Substitutions in a minibinder against a glutaredoxin

The binder covered a helical surface on a glutaredoxin from Alphaproteobacteria, where aromatic and aliphatic side chains lay among polar and charged ones. All structures and effects described here were computed, and real binding may differ.

Target sequence: MEIDIYTSPLCGFCTIAKNLLIKKGVDFNEFDVLKDPSLKPIMVERANGAKTVPQIFINEQHIGGWEQLFGLDQIGKLDEILIKK

Starting binder, 93 residues: GKNSKKSSKKFQIVLSQMDKMIPSIIRIVDKYLGGSSGSLSLEERIEKVMKMAEKTIDLLLDDYNKKDEDEKVDKDDLKDEVKDIIKEKLKNQ

A model of the two together, with the target as the first chain:
Amino acid sequence: MEIDIYTSPLCGFCTIAKNLLIKKGVDFNEFDVLKDPSLKPIMVERANGAKTVPQIFINEQHIGGWEQLFGLDQIGKLDEILIKK
Amino acid sequence: GKNSKKSSKKFQIVLSQMDKMIPSIIRIVDKYLGGSSGSLSLEERIEKVMKMAEKTIDLLLDDYNKKDEDEKVDKDDLKDEVKDIIKEKLKNQ
Repeated sequence: MEIDIYTSPLCGFCTIAKNLLIKKGVDFNEFDVLKDPSLKPIMVERANGAKTVPQIFINEQHIGGWEQLFGLDQIGKLDEILIKK
Repeated sequence: GKNSKKSSKKFQIVLSQMDKMIPSIIRIVDKYLGGSSGSLSLEERIEKVMKMAEKTIDLLLDDYNKKDEDEKVDKDDLKDEVKDIIKEKLKNQ
């Protein structure tokens, strides 16, 4: 299972998104768009134009930002996605 | 009693982050927890938003308090302030 998260430093939304994934017991790849600015246009293309961090992808599926991740978790769908892979 | 005063710089930084997140938490509750059952009462909205805000506080503080032991943010004090913010925002809608 491949989980990618695009982040930047001092991003509270990024922190809570990463900590949610950690509590779910999954590993993820972090792509810091400030540390490597070439990652920003890659993120935007993968996210169909979304320009904000965080952006989360699970097995190449764009989940969205922290609102979408947390929303899916609240209705139990995130656990289903994480179990399928 | 520790220096858990609400005036600490660390407390105010974390409270400011929570204040910025509350509108998004409200949107999540309204979109994912309220839309399928019809309208929520004000009291139900406050309860659900506060419950999600508490989870967000826990996730935020796990990283923040872990790295710096000099002065920890009192979670109960933060929850009280966040609850007041939530009530005001929802009351004024």

From binder helix 2, Met21 rested on target Gly12, Phe13 and Ile16, Ser24 and Ile28 on Trp66 and Glu67, and Tyr32 on Gly71 and Ile75, while Arg27 formed a salt bridge with Glu67. Helix 3 reached from target Ile16 and Lys23 to Phe70 and Gln74. Each variant was made from, and compared with, the best design so far, called the incumbent. All substitutions were in the binder.

The substitution p.Met52Leu, in helix 3, was predicted to improve binding. Methionine had touched target Phe70 and Gln74. Leucine retained only Gln74, which binder Leu33 now also reached. The contacts did not clearly explain the gain, although a less flexible hydrophobic side chain may cost less to fix in place. This variant became the incumbent.

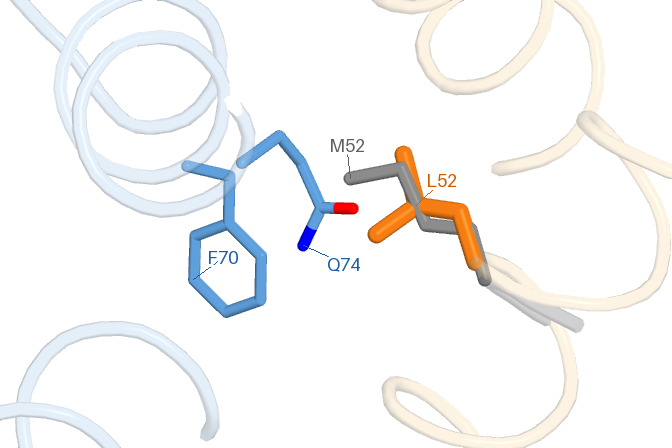
The site of p.Met52Leu beside target Phe70 and Gln74, with the old side chain gray, the new one orange and target residues blue. Throughout, dashed lines are the polar contacts of just the one model drawn; the discussion ignores those that don't recur across predictions.

With p.Asp62Glu, also in helix 3, predicted binding was about the same. Both acids formed a salt bridge with target Lys23, so the extra methylene apparently added nothing. Asp62 was kept.

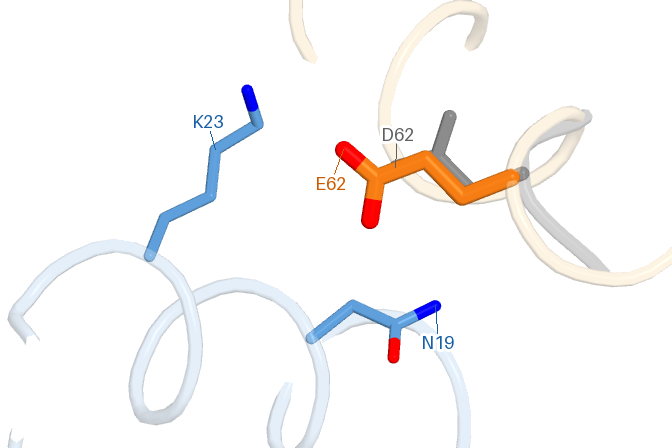
The p.Asp62Glu substitution with target Asn19 and Lys23.

The variant p.Lys55Thr was level with the incumbent by the score. In helix 3, lysine had paired with target Asp73, whereas threonine made no lasting contact. Binder Asp62 also lost its bridge to Lys23, and binder Asp63 left Thr15. These ion pairs seemed dispensable, perhaps because water competes well for exposed charges. Lys55 remained.

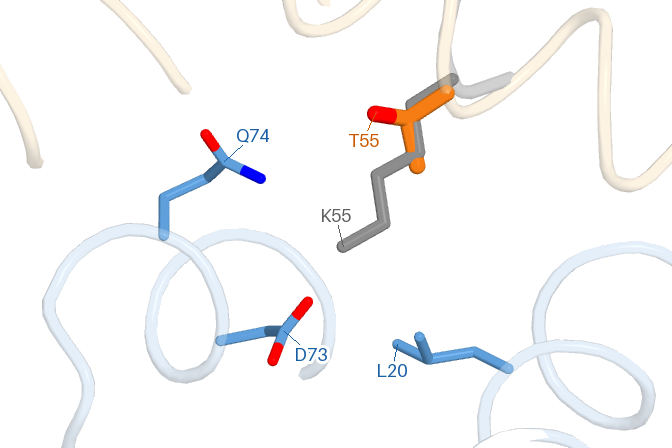
Position 55 in p.Lys55Thr, with target Leu20, Asp73 and Gln74.

In helix 2, p.Leu33Lys left predicted binding essentially unchanged. Lysine gave up the contact that leucine had made with target Gln74, while binder Thr56 gained one with Phe70. Either the two balanced or neither mattered much, and the substitution was set aside.

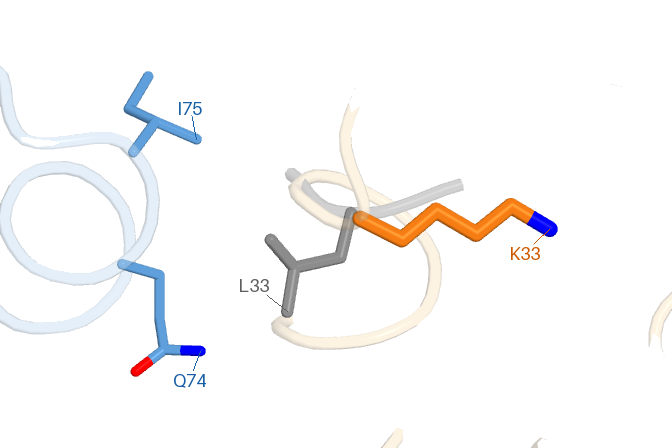
The p.Leu33Lys substitution near target Gln74 and Ile75.

The exchange p.Ile13Leu was computed to be neutral and was not retained. Neither isomer at this helix 2 position touched the target consistently.

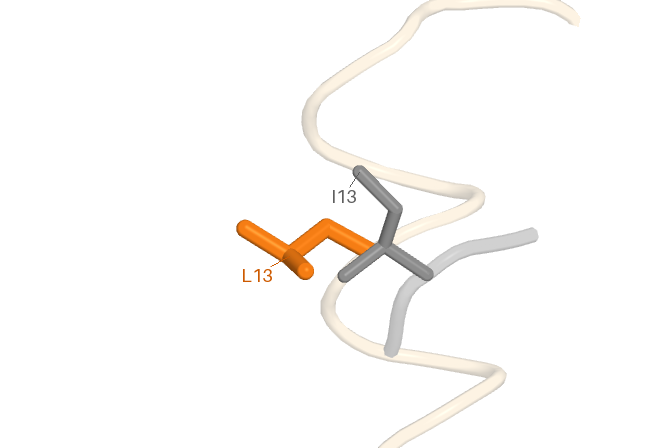
The site of p.Ile13Leu, with no target residue near enough to draw.

The variant p.Ile28Tyr was predicted to bind worse. Tyrosine lay against target Trp66 and Glu67, as isoleucine had, but its helix 2 neighbors were disturbed: Ser24 lost Glu67, hydrogen bond included, and Ile25 lost Trp66. New contacts from binder Ser24 to Phe13 and Lys55 to Phe70 did not compensate. The ring was probably too bulky here, and Ile28 stayed.

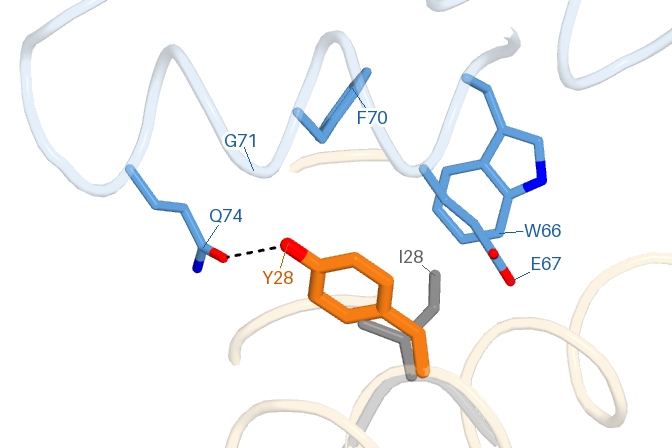
The p.Ile28Tyr substitution, with the old binder laid onto the new pose, beside target Trp66, Glu67, Phe70, Gly71 and Gln74.

The substitution p.Leu52His was computed to be strongly unfavorable. Histidine formed a hydrogen bond with target Gln74 in place of leucine's packing, while binder Leu33 lost Gln74 and binder Ser24 and Ile25 lost Trp66. Since methionine and leucine had both fared better, the position appeared to prefer a nonpolar chain to a polar ring. Leu52 was kept.

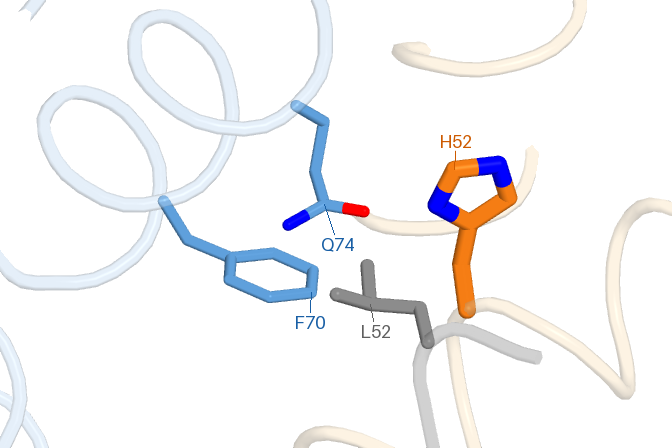
Position 52 in p.Leu52His, with target Phe70 and Gln74.

Reversing a charge with p.Lys55Glu had no clear effect on predicted binding. A hydrogen bond to target Gln74 replaced the salt bridge to Asp73, and binder Asp62 again parted from Lys23. Positive charge at position 55 thus seemed unnecessary, but the incumbent stood.

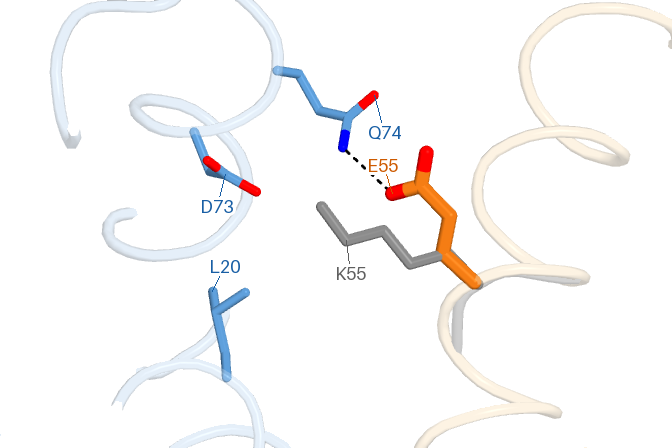
The p.Lys55Glu substitution with target Leu20, Asp73 and Gln74.

Shortening a helix 3 side chain with p.Leu59Ala was predicted to impair binding. Leucine had nestled among target Ile16, Asn19, Leu20, Lys23 and Phe70, with a backbone hydrogen bond to Asn19. Alanine kept only a packing contact with Asn19. Other contacts rearranged, with binder Leu52 moving from Gln74 to Phe70, but the likeliest cause was an underfilled hydrophobic hollow. Leu59 stayed.

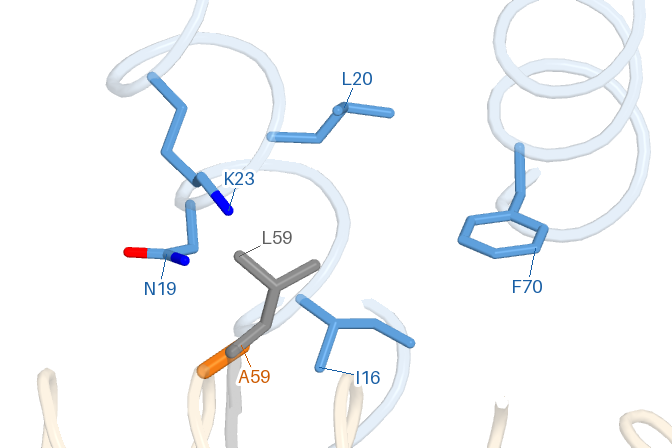
The p.Leu59Ala substitution among target Ile16, Asn19, Leu20, Lys23 and Phe70.

The adjacent substitution p.Leu60Ala neither improved nor impaired predicted binding. Alanine still touched target Ile16, suggesting that the outer part of the leucine contributed little. It was not carried forward.

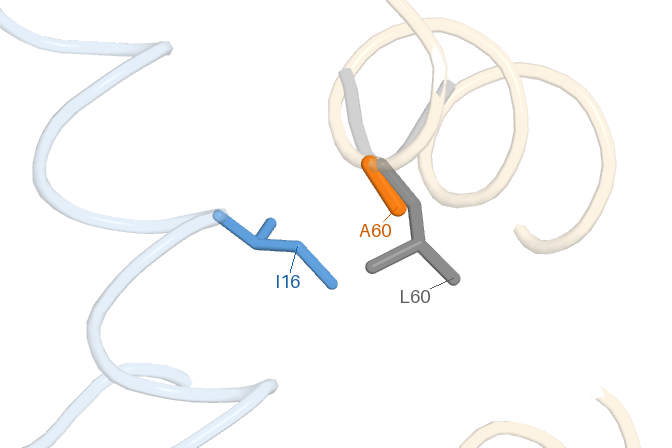
The p.Leu60Ala substitution beside target Ile16.

By the score, p.Lys55His was comparable to the incumbent. Histidine exchanged the Asp73 salt bridge for contact with target Phe70, and binder Ile25 lost Trp66. Reaching Phe70 with this polar ring was apparently no advantage, and lysine remained.

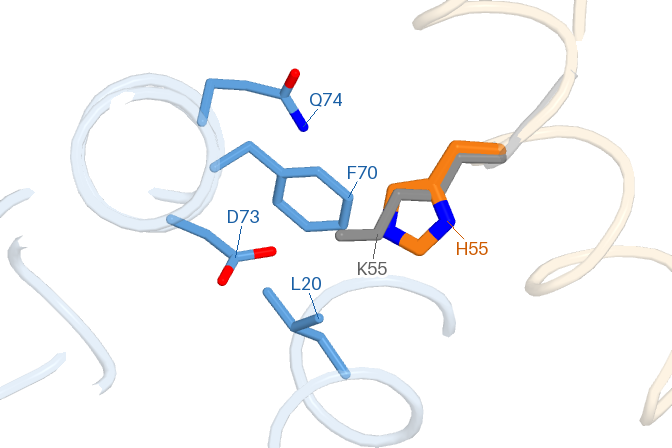
Position 55 in p.Lys55His, with target Leu20, Phe70, Asp73 and Gln74.

The variant p.Leu60Trp was predicted to bind about as well as the incumbent, which was kept. Tryptophan, like leucine, rested on target Ile16, and the bridge from binder Asp62 to Lys23 disappeared. Tolerance of both alanine and tryptophan suggested that position 60 lay at an open edge.

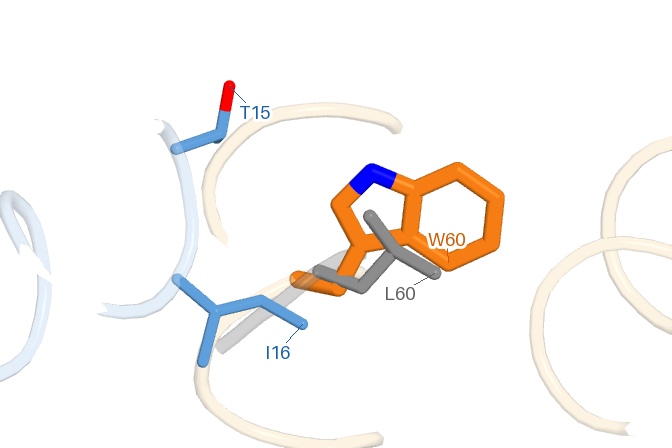
The p.Leu60Trp substitution with target Thr15 and Ile16.

With p.Lys55Pro, the design was predicted to bind far worse. The binder shifted on the target, and proline, lacking the Asp73 bridge, merely grazed Thr15 and Asn19. Binder Met21 lost Ile16, and Ser24 lost both Trp66 and its hydrogen bond to Glu67, although new contacts formed elsewhere. Proline cannot donate a backbone hydrogen bond and probably distorted helix 3. It was rejected.

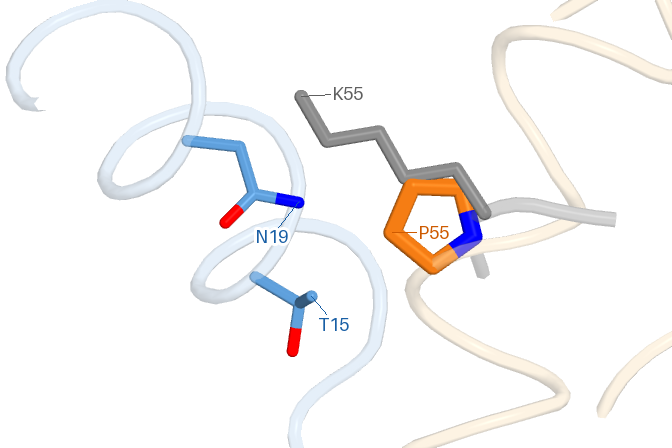
The p.Lys55Pro substitution, with the old binder laid onto the new pose, near target Thr15 and Asn19.

The variant p.Lys55Ile was superior by the score. Isoleucine gave up the Asp73 bridge and settled against target Phe70, which binder Leu52 now also touched. Binder Ser24 gained Phe13, while Ser24, Ile25 and Ile28 all left Trp66. Because histidine had reached Phe70 without benefit, the gain probably depended on covering that ring with a nonpolar side chain. The incumbent now carried p.Met52Leu+p.Lys55Ile.

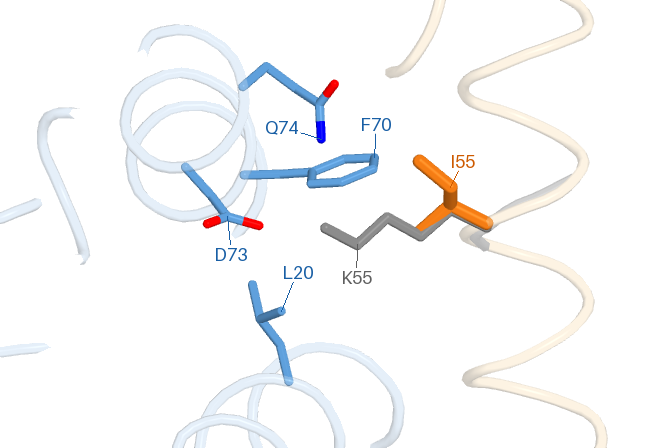
Position 55 in p.Lys55Ile, with target Leu20, Phe70, Asp73 and Gln74.

In helix 3, p.Asp63Arg was predicted to impair binding severely. Both residues touched target Thr15, so the local contact did not explain the result. Farther away, binder Leu52 and Ile55 lost Phe70 and Ser24 lost Phe13, while Ser24 and Ile28 returned to Trp66 and Leu59 gained Phe70. A long positive side chain near target Lys18 may have unsettled the interface. Asp63 was kept.

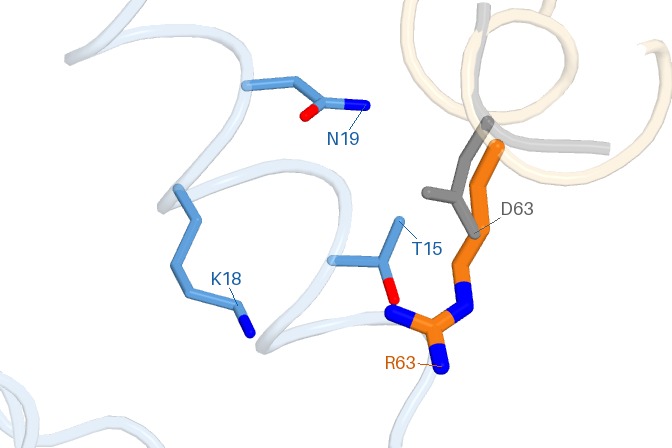
The p.Asp63Arg substitution with target Thr15, Lys18 and Asn19.

The helix 2 substitution p.Ser24Val was computed to be favorable. Valine kept serine's contacts with target Phe13 and Glu67 but could not form its hydrogen bond to Glu67, and binder Thr56 left Ile16. Better nonpolar packing against Phe13 plausibly outweighed the lost bond. Val24 joined the incumbent.

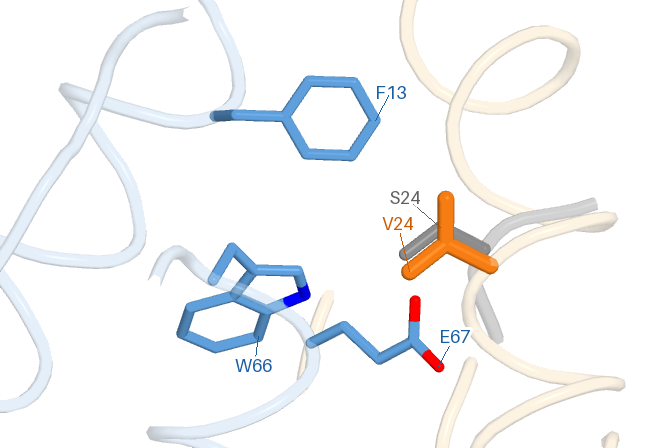
The p.Ser24Val substitution with target Phe13, Trp66 and Glu67.

For p.Tyr64Val, in helix 3, predicted binding hardly changed. Neither side chain made persistent contact with the target, and Tyr64 stayed.

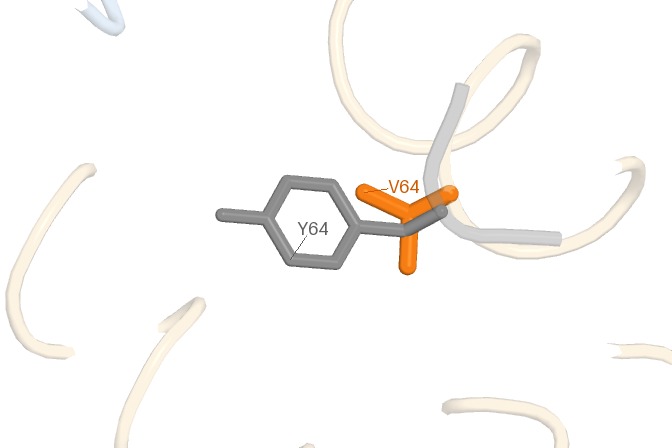
The site of p.Tyr64Val, with no target residue within drawing range.

The best design overall was therefore p.Ser24Val+p.Met52Leu+p.Lys55Ile. It was predicted to bind far better than the starting binder, and its interface was modelled with confidence.

Final sequence: GKNSKKSSKKFQIVLSQMDKMIPVIIRIVDKYLGGSSGSLSLEERIEKVMKLAEITIDLLLDDYNKKDEDEKVDKDDLKDEVKDIIKEKLKNQ

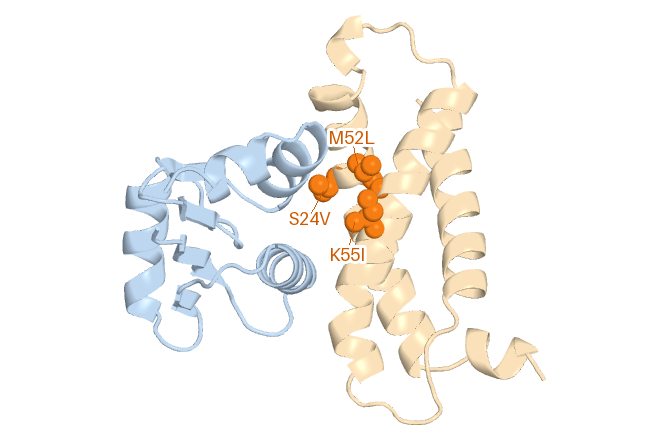
The final complex, with the target pale blue, the binder pale orange and the side chains that differ from the start as orange spheres.

On this target, the predictions favored medium-sized aliphatic side chains over the hydrophobic surface. Binder Leu59 filled the hollow by target Ile16 and Leu20, Leu52 and Ile55 covered Phe70, Val24 met Phe13, and Ile28 lay against Glu67 and Phe70. Binder Met21 on Phe13 and Ile16, Tyr32 on Gly71 and Ile75, and the Arg27 bridge to Glu67 persisted but were never varied. Positions 13, 33, 60, 62 and 64 tolerated the changes tried, and the salt bridges to target Lys23 and Asp73 appeared expendable. The predictions argued against a bulky ring at binder position 28, a polar ring at 52, proline at 55, a small side chain at 59 and arginine in place of Asp63.